Side-chain edits in a minibinder against TonB

A proline lodged in a helix, with a tyrosine next door, is the most distinctive residue of this site on TonB from Enterobacterales. Its ring offers a small, rigid, nonpolar surface, with a strand and several charged loop residues nearby. All structures and binding effects described here were predicted, and none was measured.

Target sequence: MKIPLLLIASLLLSACASSPPDAANIPKQIKRVRPSYPYYALSHHIEGYVRFAFDVDAEGKVSEMRILQSEPRGLFEPYVIAAVSQWRYEKHKPVKDLQMTIRFRLQQDADPAKSTMIF

Starting minibinder, 94 residues: GEEEEDDDIAAIRFMIRFFRREENKEYRRFFAKQAEEFMRENDITKEEARAILRELFRDGGGDFDSDDDDDDDLLLAALLFGAIFLLLRRRRRR

Co-folded model of the target and the binder:
Amino acid sequence: MKIPLLLIASLLLSACASSPPDAANIPKQIKRVRPSYPYYALSHHIEGYVRFAFDVDAEGKVSEMRILQSEPRGLFEPYVIAAVSQWRYEKHKPVKDLQMTIRFRLQQDADPAKSTMIF
Amino acid sequence: GEEEEDDDIAAIRFMIRFFRREENKEYRRFFAKQAEEFMRENDITKEEARAILRELFRDGGGDFDSDDDDDDDLLLAALLFGAIFLLLRRRRRR
């Protein structure tokens, strides 16, 4: 009984304080395409990331995209853009400025059982 | 099924719109360099890549020929997208 009281209070505050806009306005992703790892980056063991924003139109397509940050610059963006252009979302829920970061990683010492590239 | 032609056209139009923005002009050179390397590795000539892009854009309404060769980097960036997209499609569907 004590635990439910804390959860109820948390729920009410959540609905009031940071009402998640994703509850009603964020379209569900229907189709996702992963970017390919660029051959140059793979062969030179280059890792990186691309952080970007994008808009979804009423047809569920990505209508605009903006690169916010990337490292290294100019290497991964073409592959990210090509993949994102193929994403599809729930129709009739247009939204602007969704943000995402795509990371390009090779298998490494981050996990104990690896000595080879994953790709 | 999915309609590959609609996806191809939408992706290429999206890419061209991206590169026409002033803030993205510097990416044209980066992408053009990658395009040349990608074509060499896959034995794609510039002529073949231009033919593919002209075919894809014939209905799409984007114009590559309007200002001629004013923007070779834009053409090369479009070739990179087309080549990557075609290779992705071939690898995934076959």
């Amino acid at each position: 009984m004590k635990i439910p009281l804390l959860l109820i209070a948390s729920l009410l505050l959540s609905a009031c304080a940071s009402s998640p806009p994703d509850a009603a306005n964020i379209p569900k992703q229907i189709k996702r395409v992963r970017p390919s790892y660029p051959y140059y980056a793979l062969s030179h063991h280059i890792e990186g990331y691309v952080r970007f924003a994008f808009d979804v139109d009423a047809e569920g397509k990505v209508s605009e995209m903006r690169i916010l940050q990337s490292e290294p610059r100019g290497l991964f963006e073409p592959y990210v853009i090509a993949a994102v252009s193929q994403w599809r979302y729930e129709k009739h829920k247009p939204v602007k400025d969704l943000q995402m970061t795509i990371r390009f990683r090779l298998q490494q010492d981050a996990d104990p059982a690896k000595s080879t590239m994953i790709f | 099924g999915e309609e590959e032609e609609d996806d191809d056209i939408a992706a290429i139009r999206f890419m061209i719109r991206f590169f026409r923005r002033e803030e993205n002009k510097e990416y044209r050179r980066f992408f053009a360099k990658q395009a040349e390397e990608f074509m060499r590795e896959n034995d794609i000539t510039k002529e073949e890549a231009r033919a593919i892009l002209r075919e894809l854009f014939r209905d799409g309404g984007g114009d590559f020929d309007s200002d001629d060769d004013d923007d070779d980097d834009l053409l090369l960036a479009a070739l990179l997208f087309g080549a990557i997209f075609l290779l992705l499609r071939r690898r995934r569907r076959r």

In the starting model, the binder's first helix laid Phe14 and Phe18 against target Ile81, while its second and fourth helices gathered around target Pro78. Binder Asp7 and Arg21 added salt bridges.

The first candidate, the R17Q and Y27N mutant, was expected to bind less avidly than the starting design. Binder Tyr27 had rested on target Gly74 and Glu77, whereas binder Arg17 only grazed target Ser63. No reliable pose emerged afterward. Asparagine may have been too small to replace the ring, although the two edits could not be separated.

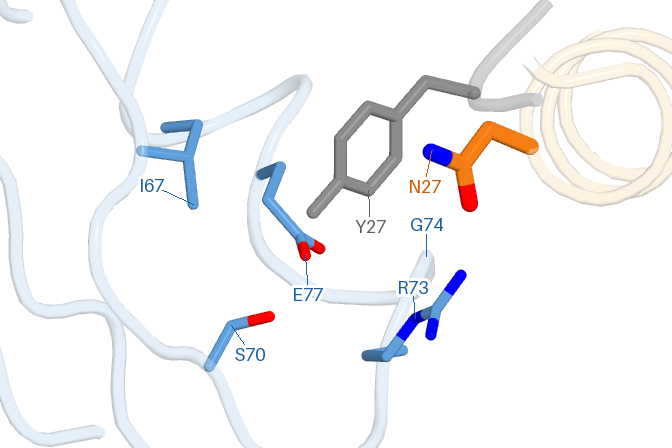
Y27N overlaid on the earlier pose near target Gly74 and Glu77, with the old side chain gray, the new one orange and target residues blue. Only one of the repeated predictions is pictured each time, with dashes for its possible hydrogen bonds; the description keeps to bonds found in a majority of the models.

Against the starting design, E41V with L80V likely tied on binding. Binder Glu41 had brushed target Tyr39 and binder Leu80 had leaned on target Pro78, but neither valine kept a lasting contact. The pose shifted and binder Phe81 also left the proline, so this arrangement apparently had some give.

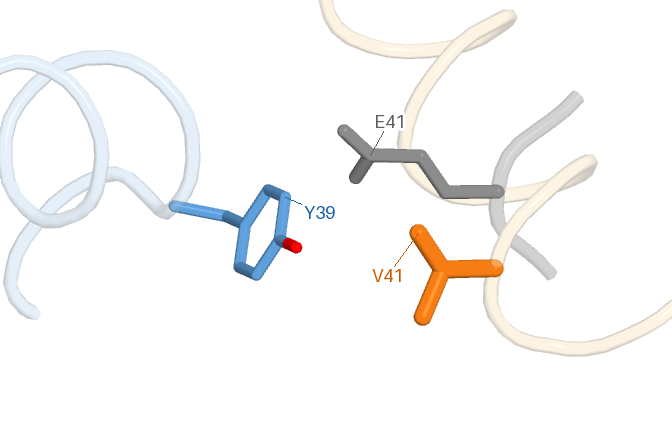
E41V beside target Tyr39.

For the F14M and L80F candidate, the interface was predicted to bind worse. Binder Phe14 had bridged target Val62, Ser63, Met65, Ile81 and Ser85, and the edited binder could not be placed with confidence. Flexible methionine may have filled that patch less well than a flat ring, or the added bulk at binder position 80 may have interfered.

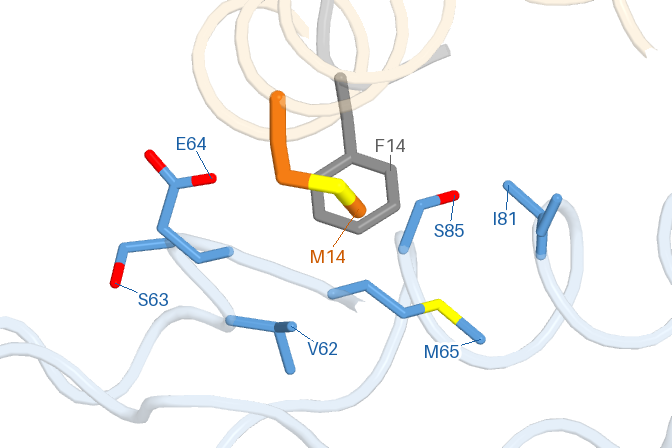
F14M among target Val62, Met65, Ile81 and Ser85.

With R21Y and Y27H, recognition of TonB was expected to deteriorate. The edits removed the charge that paired binder Arg21 with target Glu64 and put a smaller, more polar ring where tyrosine had met target Gly74 and Glu77. Either could have mattered, and the new pose was too uncertain to tell.

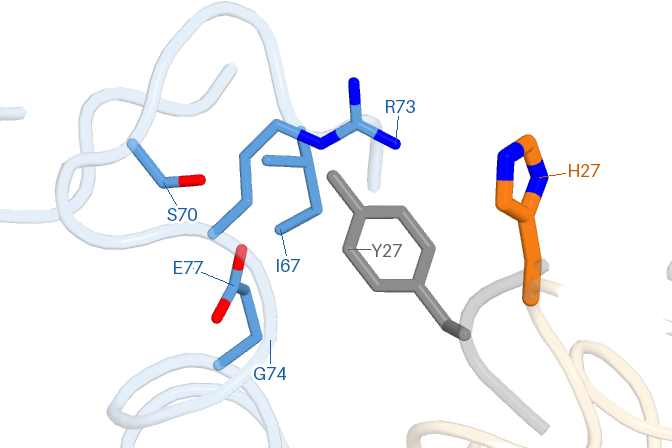
Y27H overlaid on the earlier pose near target Gly74 and Glu77.

The D7E and F18A mutant was predicted to bind less tightly than the starting design. Binder Asp7 had formed salt bridges with target Lys31 and Arg88, and binder Phe18 had covered target Ile81. Glutamate kept the charge while alanine discarded the ring, making F18A the likelier cause, though no dependable pose supported that inference.

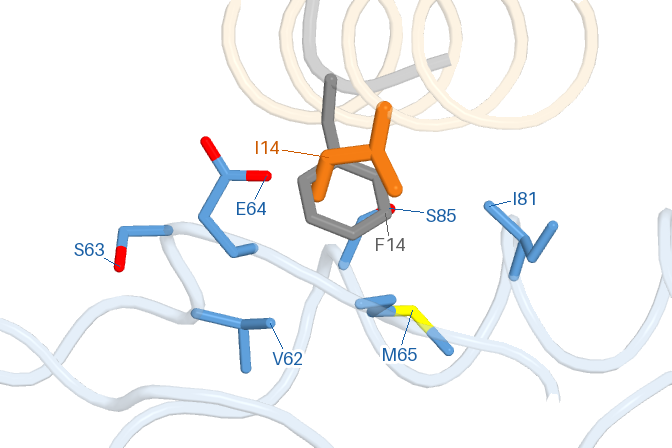
F14I among target Val62, Met65, Ile81 and Ser85.

Against the starting design, that pair was not carried forward.

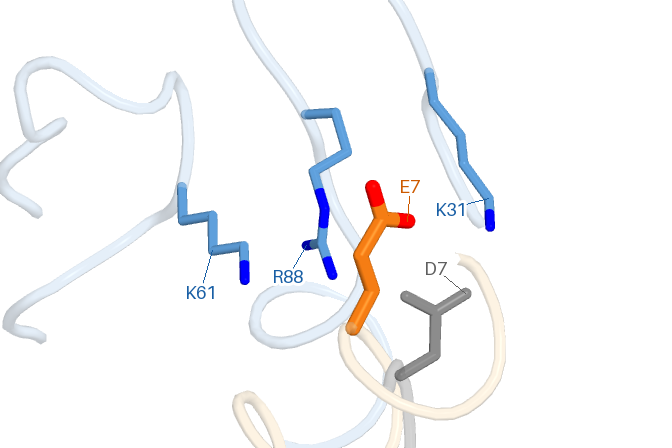
D7E overlaid on the earlier pose near target Lys31 and Arg88.

For the F31G and L80P candidate, modelled binding was about unchanged. Binder Phe31 had lain against target Glu77, Pro78 and Ile81, and glycine held none of those contacts. Binder Pro80 merely skimmed target Tyr79. Both new residues tend to destabilize helices, and the contacts did not explain why they were tolerated.

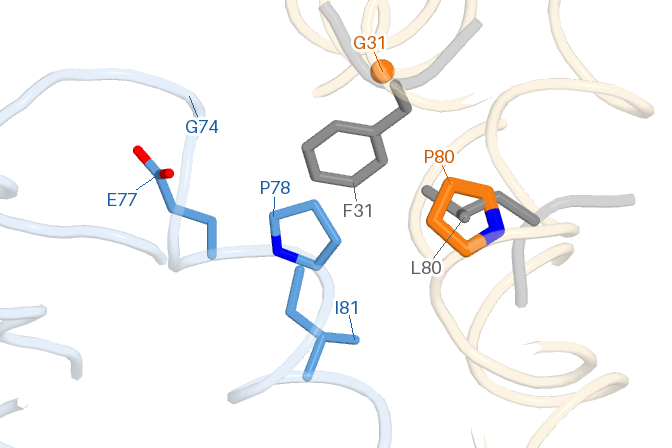
F31G and L80P with target Glu77, Pro78 and Ile81.

With F14W and E37M, recognition was predicted to weaken. Binder Glu37 had scarcely reached target Tyr40, so the well-surrounded binder position 14 was the stronger suspect. Tryptophan may have been the wrong shape for the space by target Met65 and Ile81, but the model settled on no convincing pose.

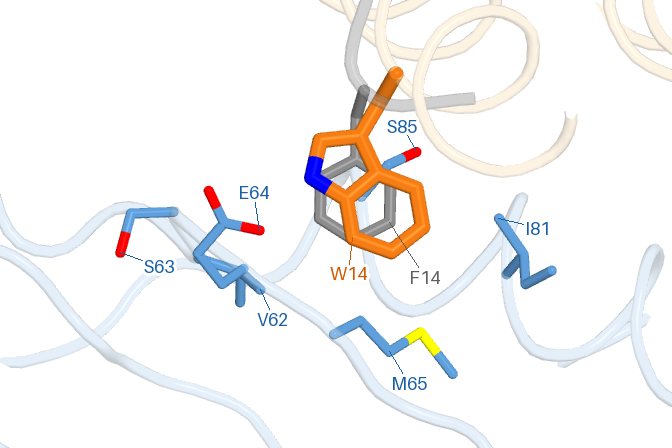
F14W among target Val62, Met65, Ile81 and Ser85.

The Q34H and F38L mutant was expected to bind far more avidly than the starting design, and became the best design so far. Binder Gln34 had hydrogen-bonded to the backbone of target Gly74. Histidine kept that bond, added one to the backbone of target Leu75, and nestled against target Leu75, Pro78 and Tyr79. Binder Phe81 also gained contact with that tyrosine, which binder position 38 only brushed before and after. A ring able to both hydrogen-bond and pack seemed the likely explanation, though Q34H was never tried alone.

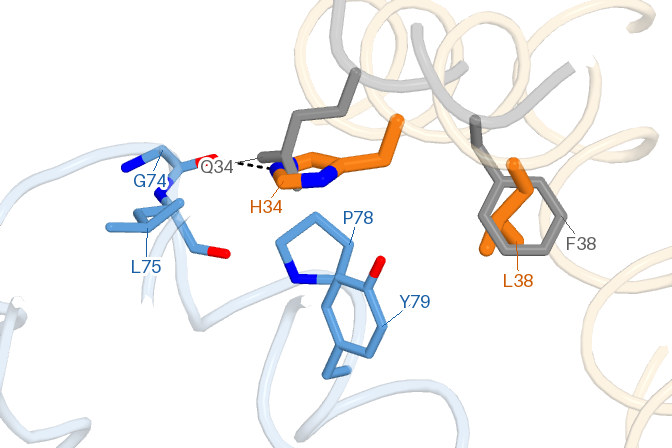
Q34H and F38L with target Gly74, Leu75, Pro78 and Tyr79.

Against this new best design, F81T with L86Q likely lost on binding. Threonine gave up binder Phe81's hold on target Pro78 and Tyr79. Binder position 86 left target Gln86, and its new amide hydrogen-bonded to target Tyr79 and the backbone of target Tyr37 and Tyr39 in a shifted pose. Those polar gains apparently did not repay the losses.

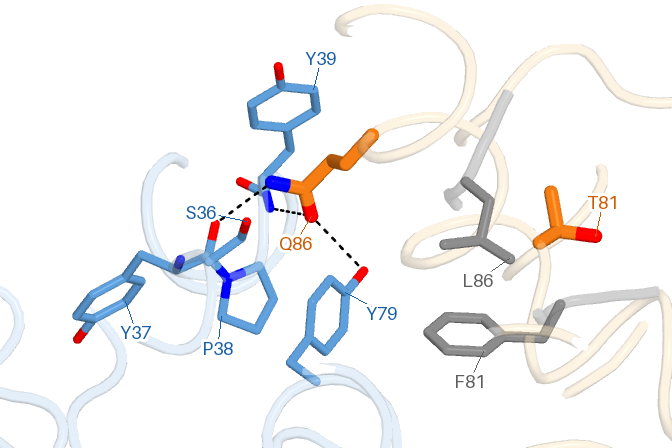
L86Q and F81T near target Tyr37, Tyr39 and Tyr79, with the old binder overlaid on the new pose.

For the F81L and F85Q candidate, computed binding was worse. Binder Leu81 made no stable contact, and binder Gln85 only grazed target Tyr79, where phenylalanine had covered both it and target Ala82. Binder His34 also lost its bond to target Leu75. This face of the target helix seemed to prefer broad aromatic surfaces.

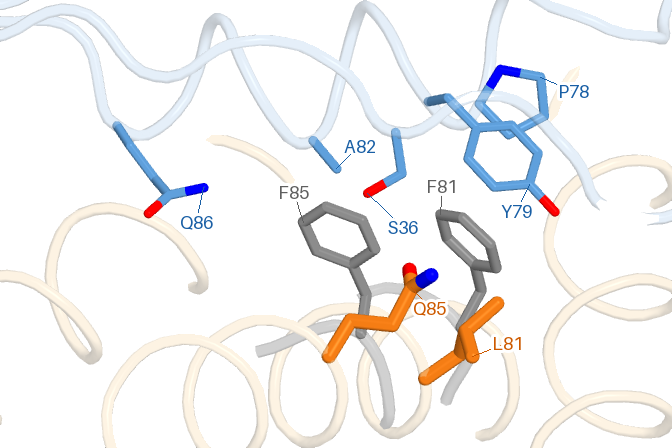
F85Q and F81L with target Pro78, Tyr79 and Ala82.

With F18L and R21K, recognition was expected to deteriorate sharply. Binder Lys21 preserved the salt bridge to target Glu64. Binder Leu18 still touched target Met65 but no longer reached target Ile81, and binder Phe14 lost the methionine. Although binder Met15 picked up the isoleucine, loosening this hydrophobic cluster plausibly caused the drop.

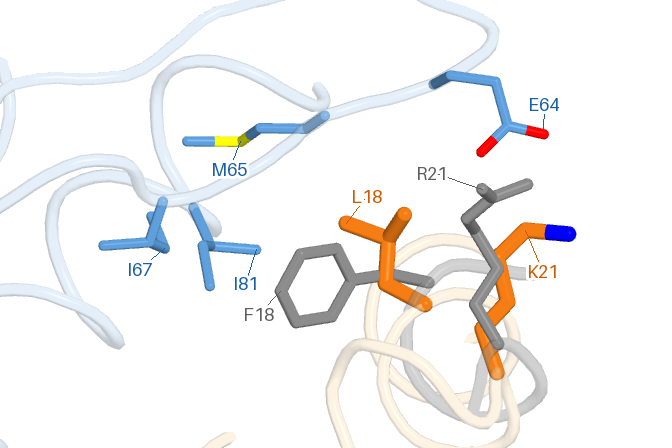
F18L and R21K with target Glu64, Met65 and Ile81.

The F31H and F85Y mutant was predicted to bind far less avidly than the best design so far. Binder Phe31 had sat on target Pro78 and Ile81, and binder Phe85 on target Tyr79 and Ala82. Both edits brought polar groups to largely nonpolar contacts, and without a trustworthy pose this candidate alone could not distinguish their effects.

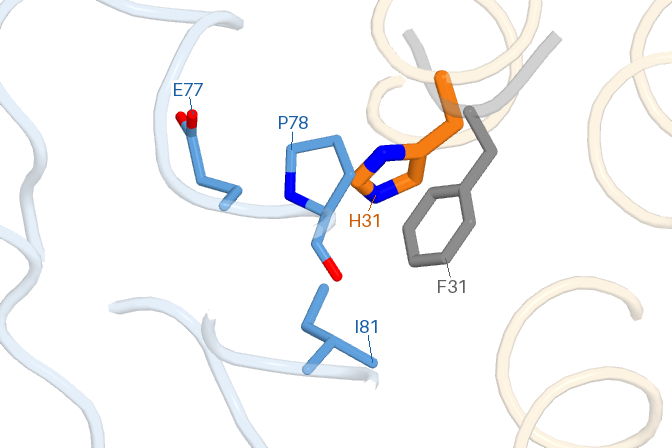
F31H overlaid on the earlier pose near target Pro78 and Ile81.

Against the best design so far, F31M with F85Y likely tied on binding and was not kept. Binder Met31 retained the packing against target Pro78 and Ile81. Binder Tyr85 kept the old ring's contacts and added hydrogen bonds to target Ser36, including its backbone. Only position 31 differed from the previous candidate, which implicated histidine there, perhaps because burying its polar nitrogens was costly.

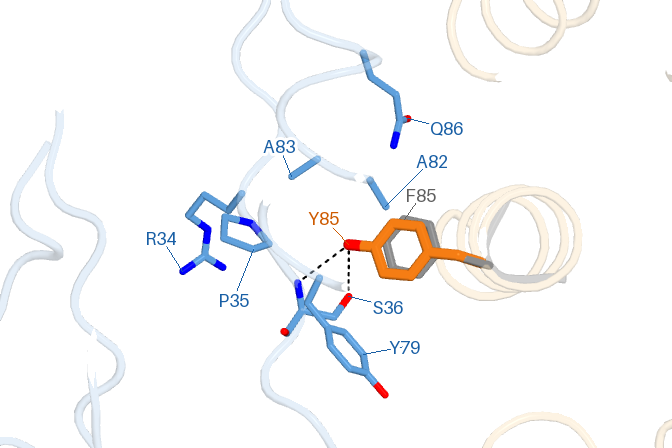
F85Y with target Ser36, Tyr79 and Ala82.

For the E37D and F85Y candidate, the interface was predicted to bind better, and both edits were carried forward. Binder Tyr85 again hydrogen-bonded to target Ser36 while covering target Tyr79 and Ala82, and the shorter binder Asp37 lost a marginal contact with target Tyr40. The new hydroxyl probably helped, but the preceding tie suggested that keeping binder Phe31 or adding Asp37 mattered too.

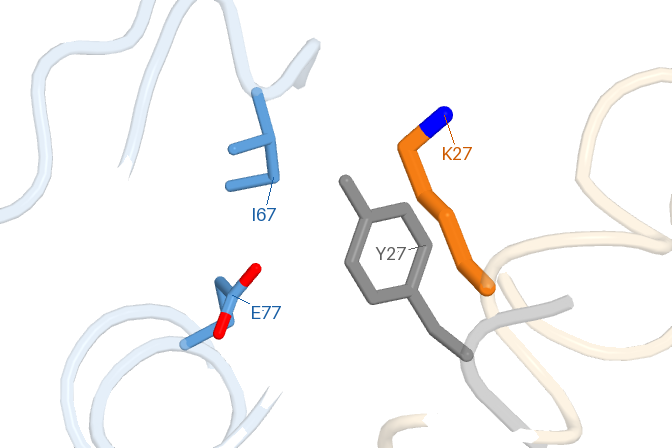
Y27K with target Ile67 and Glu77.

Just before that pair was adopted, Y27K with E41S had been tried on the previous best design, and recognition was predicted to be far worse. Binder Tyr27 had packed against target Ile67 and Glu77, and binder Glu41 against target Tyr39. No credible pose remained, suggesting that a possible charge pair with the glutamate could not make up for the lost packing.

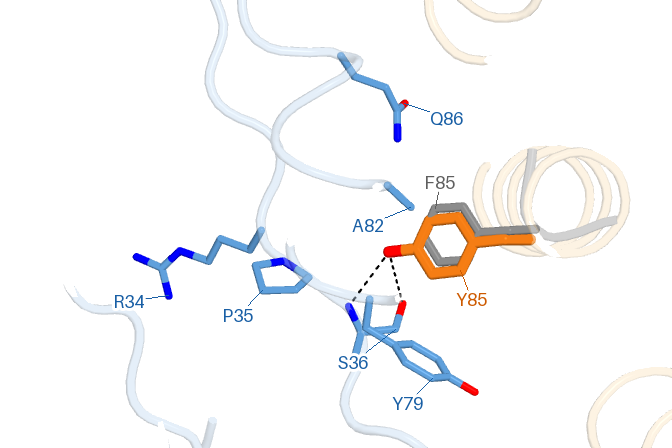
F85Y with target Ser36, Tyr79 and Ala82.

The E2P and I9V mutant was expected to bind more avidly than the best design so far, and both edits were kept. Neither binder position touched TonB steadily before or after. Elsewhere, binder Asn24 gained a hydrogen bond to the backbone of target Met65. An indirect effect on binder shape was possible, but the contacts did not show how.

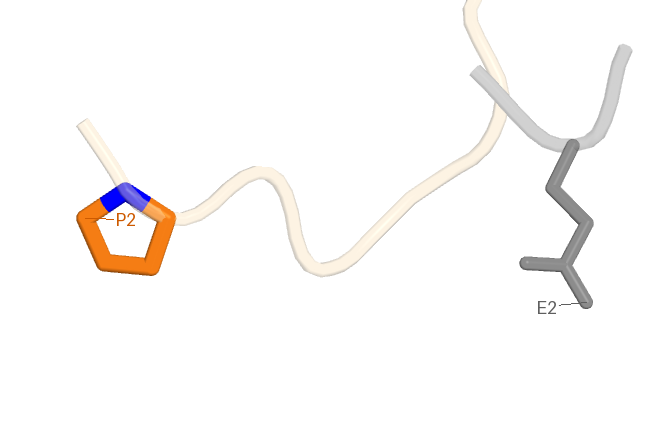
E2P with the old binder overlaid on the new pose and no target residue near enough to draw.

Against that design, K25R with F30D likely lost heavily on binding. Binder Phe30 had lain along target Arg73 and Gly74. Aspartate formed a salt bridge with the arginine and still touched the glycine, while binder position 25 stayed off the interface. Hydrogen bonds from binder Asn24 to target Met65 and binder Tyr85 to target Ser36 were lost. The charge pair seemed a poor trade for the ring.

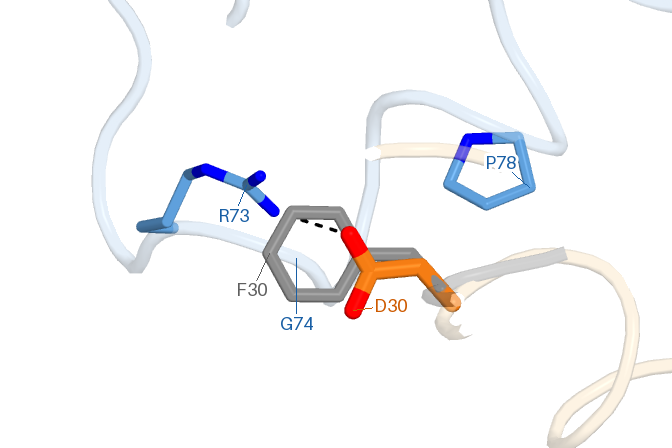
F30D with target Arg73, Gly74 and Pro78.

For the E26N and F81W candidate, modelled binding was far worse. Asparagine gave up binder Glu26's salt bridge to target Arg73, while binder Trp81 kept target Pro78 and Tyr79 and also reached target Ala82. The lost charge, the larger ring or both may have outweighed that extra contact.

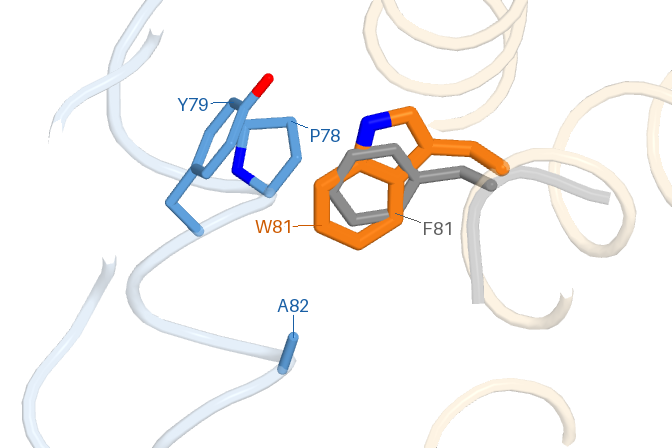
F81W with target Pro78, Tyr79 and Ala82.

The best design overall carried E2P, I9V, Q34H, E37D, F38L and F85Y. It was predicted to bind far better than the start, with a confidently modelled interface. It retained binder Phe14, which had also been replaced in the fifth candidate, F14I with F31M. That pair was predicted to bind worse than the starting design and gave no reliable pose, perhaps because branched isoleucine could not span the same patch.

Final sequence: GPEEEDDDVAAIRFMIRFFRREENKEYRRFFAKHAEDLMRENDITKEEARAILRELFRDGGGDFDSDDDDDDDLLLAALLFGAIYLLLRRRRRR

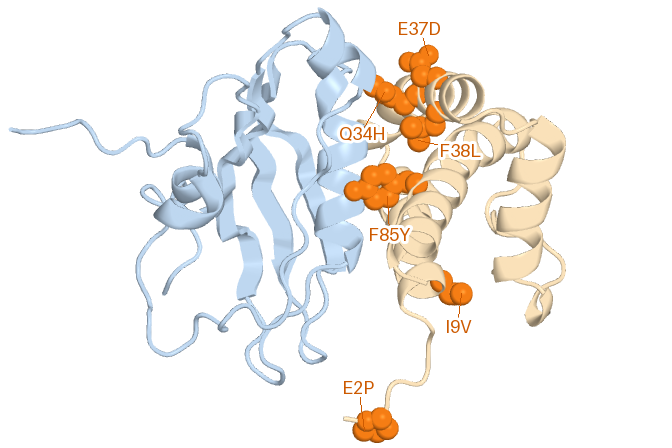
The final complex, with TonB pale blue, the binder pale orange and side chains that differ from the start as orange spheres.

The predictions favored aromatic cover over target Met65, Ile67, Pro78, Tyr79 and Ile81, supplied by binder Phe14, Phe18, Tyr27 and Phe81, with binder Phe30 against target Arg73 and Gly74. Every candidate replacing one of these fared worse, though always alongside a second edit. They also favored rings that could hydrogen-bond: binder His34 at the backbone of target Gly74 and Leu75, and binder Tyr85 at target Ser36. The favored design kept complementary charges, pairing binder Asp7 with target Lys31 and Arg88, binder Arg21 with target Glu64, and binder Glu26 with target Arg73.

Binder position 80 tolerated valine or proline, and position 31 methionine or even glycine, in the pairs tried. The changes to avoid, on these predictions, were histidine at binder position 31, shrinking or enlarging the main aromatic side chains, and trading their packing for a new hydrogen bond or salt bridge.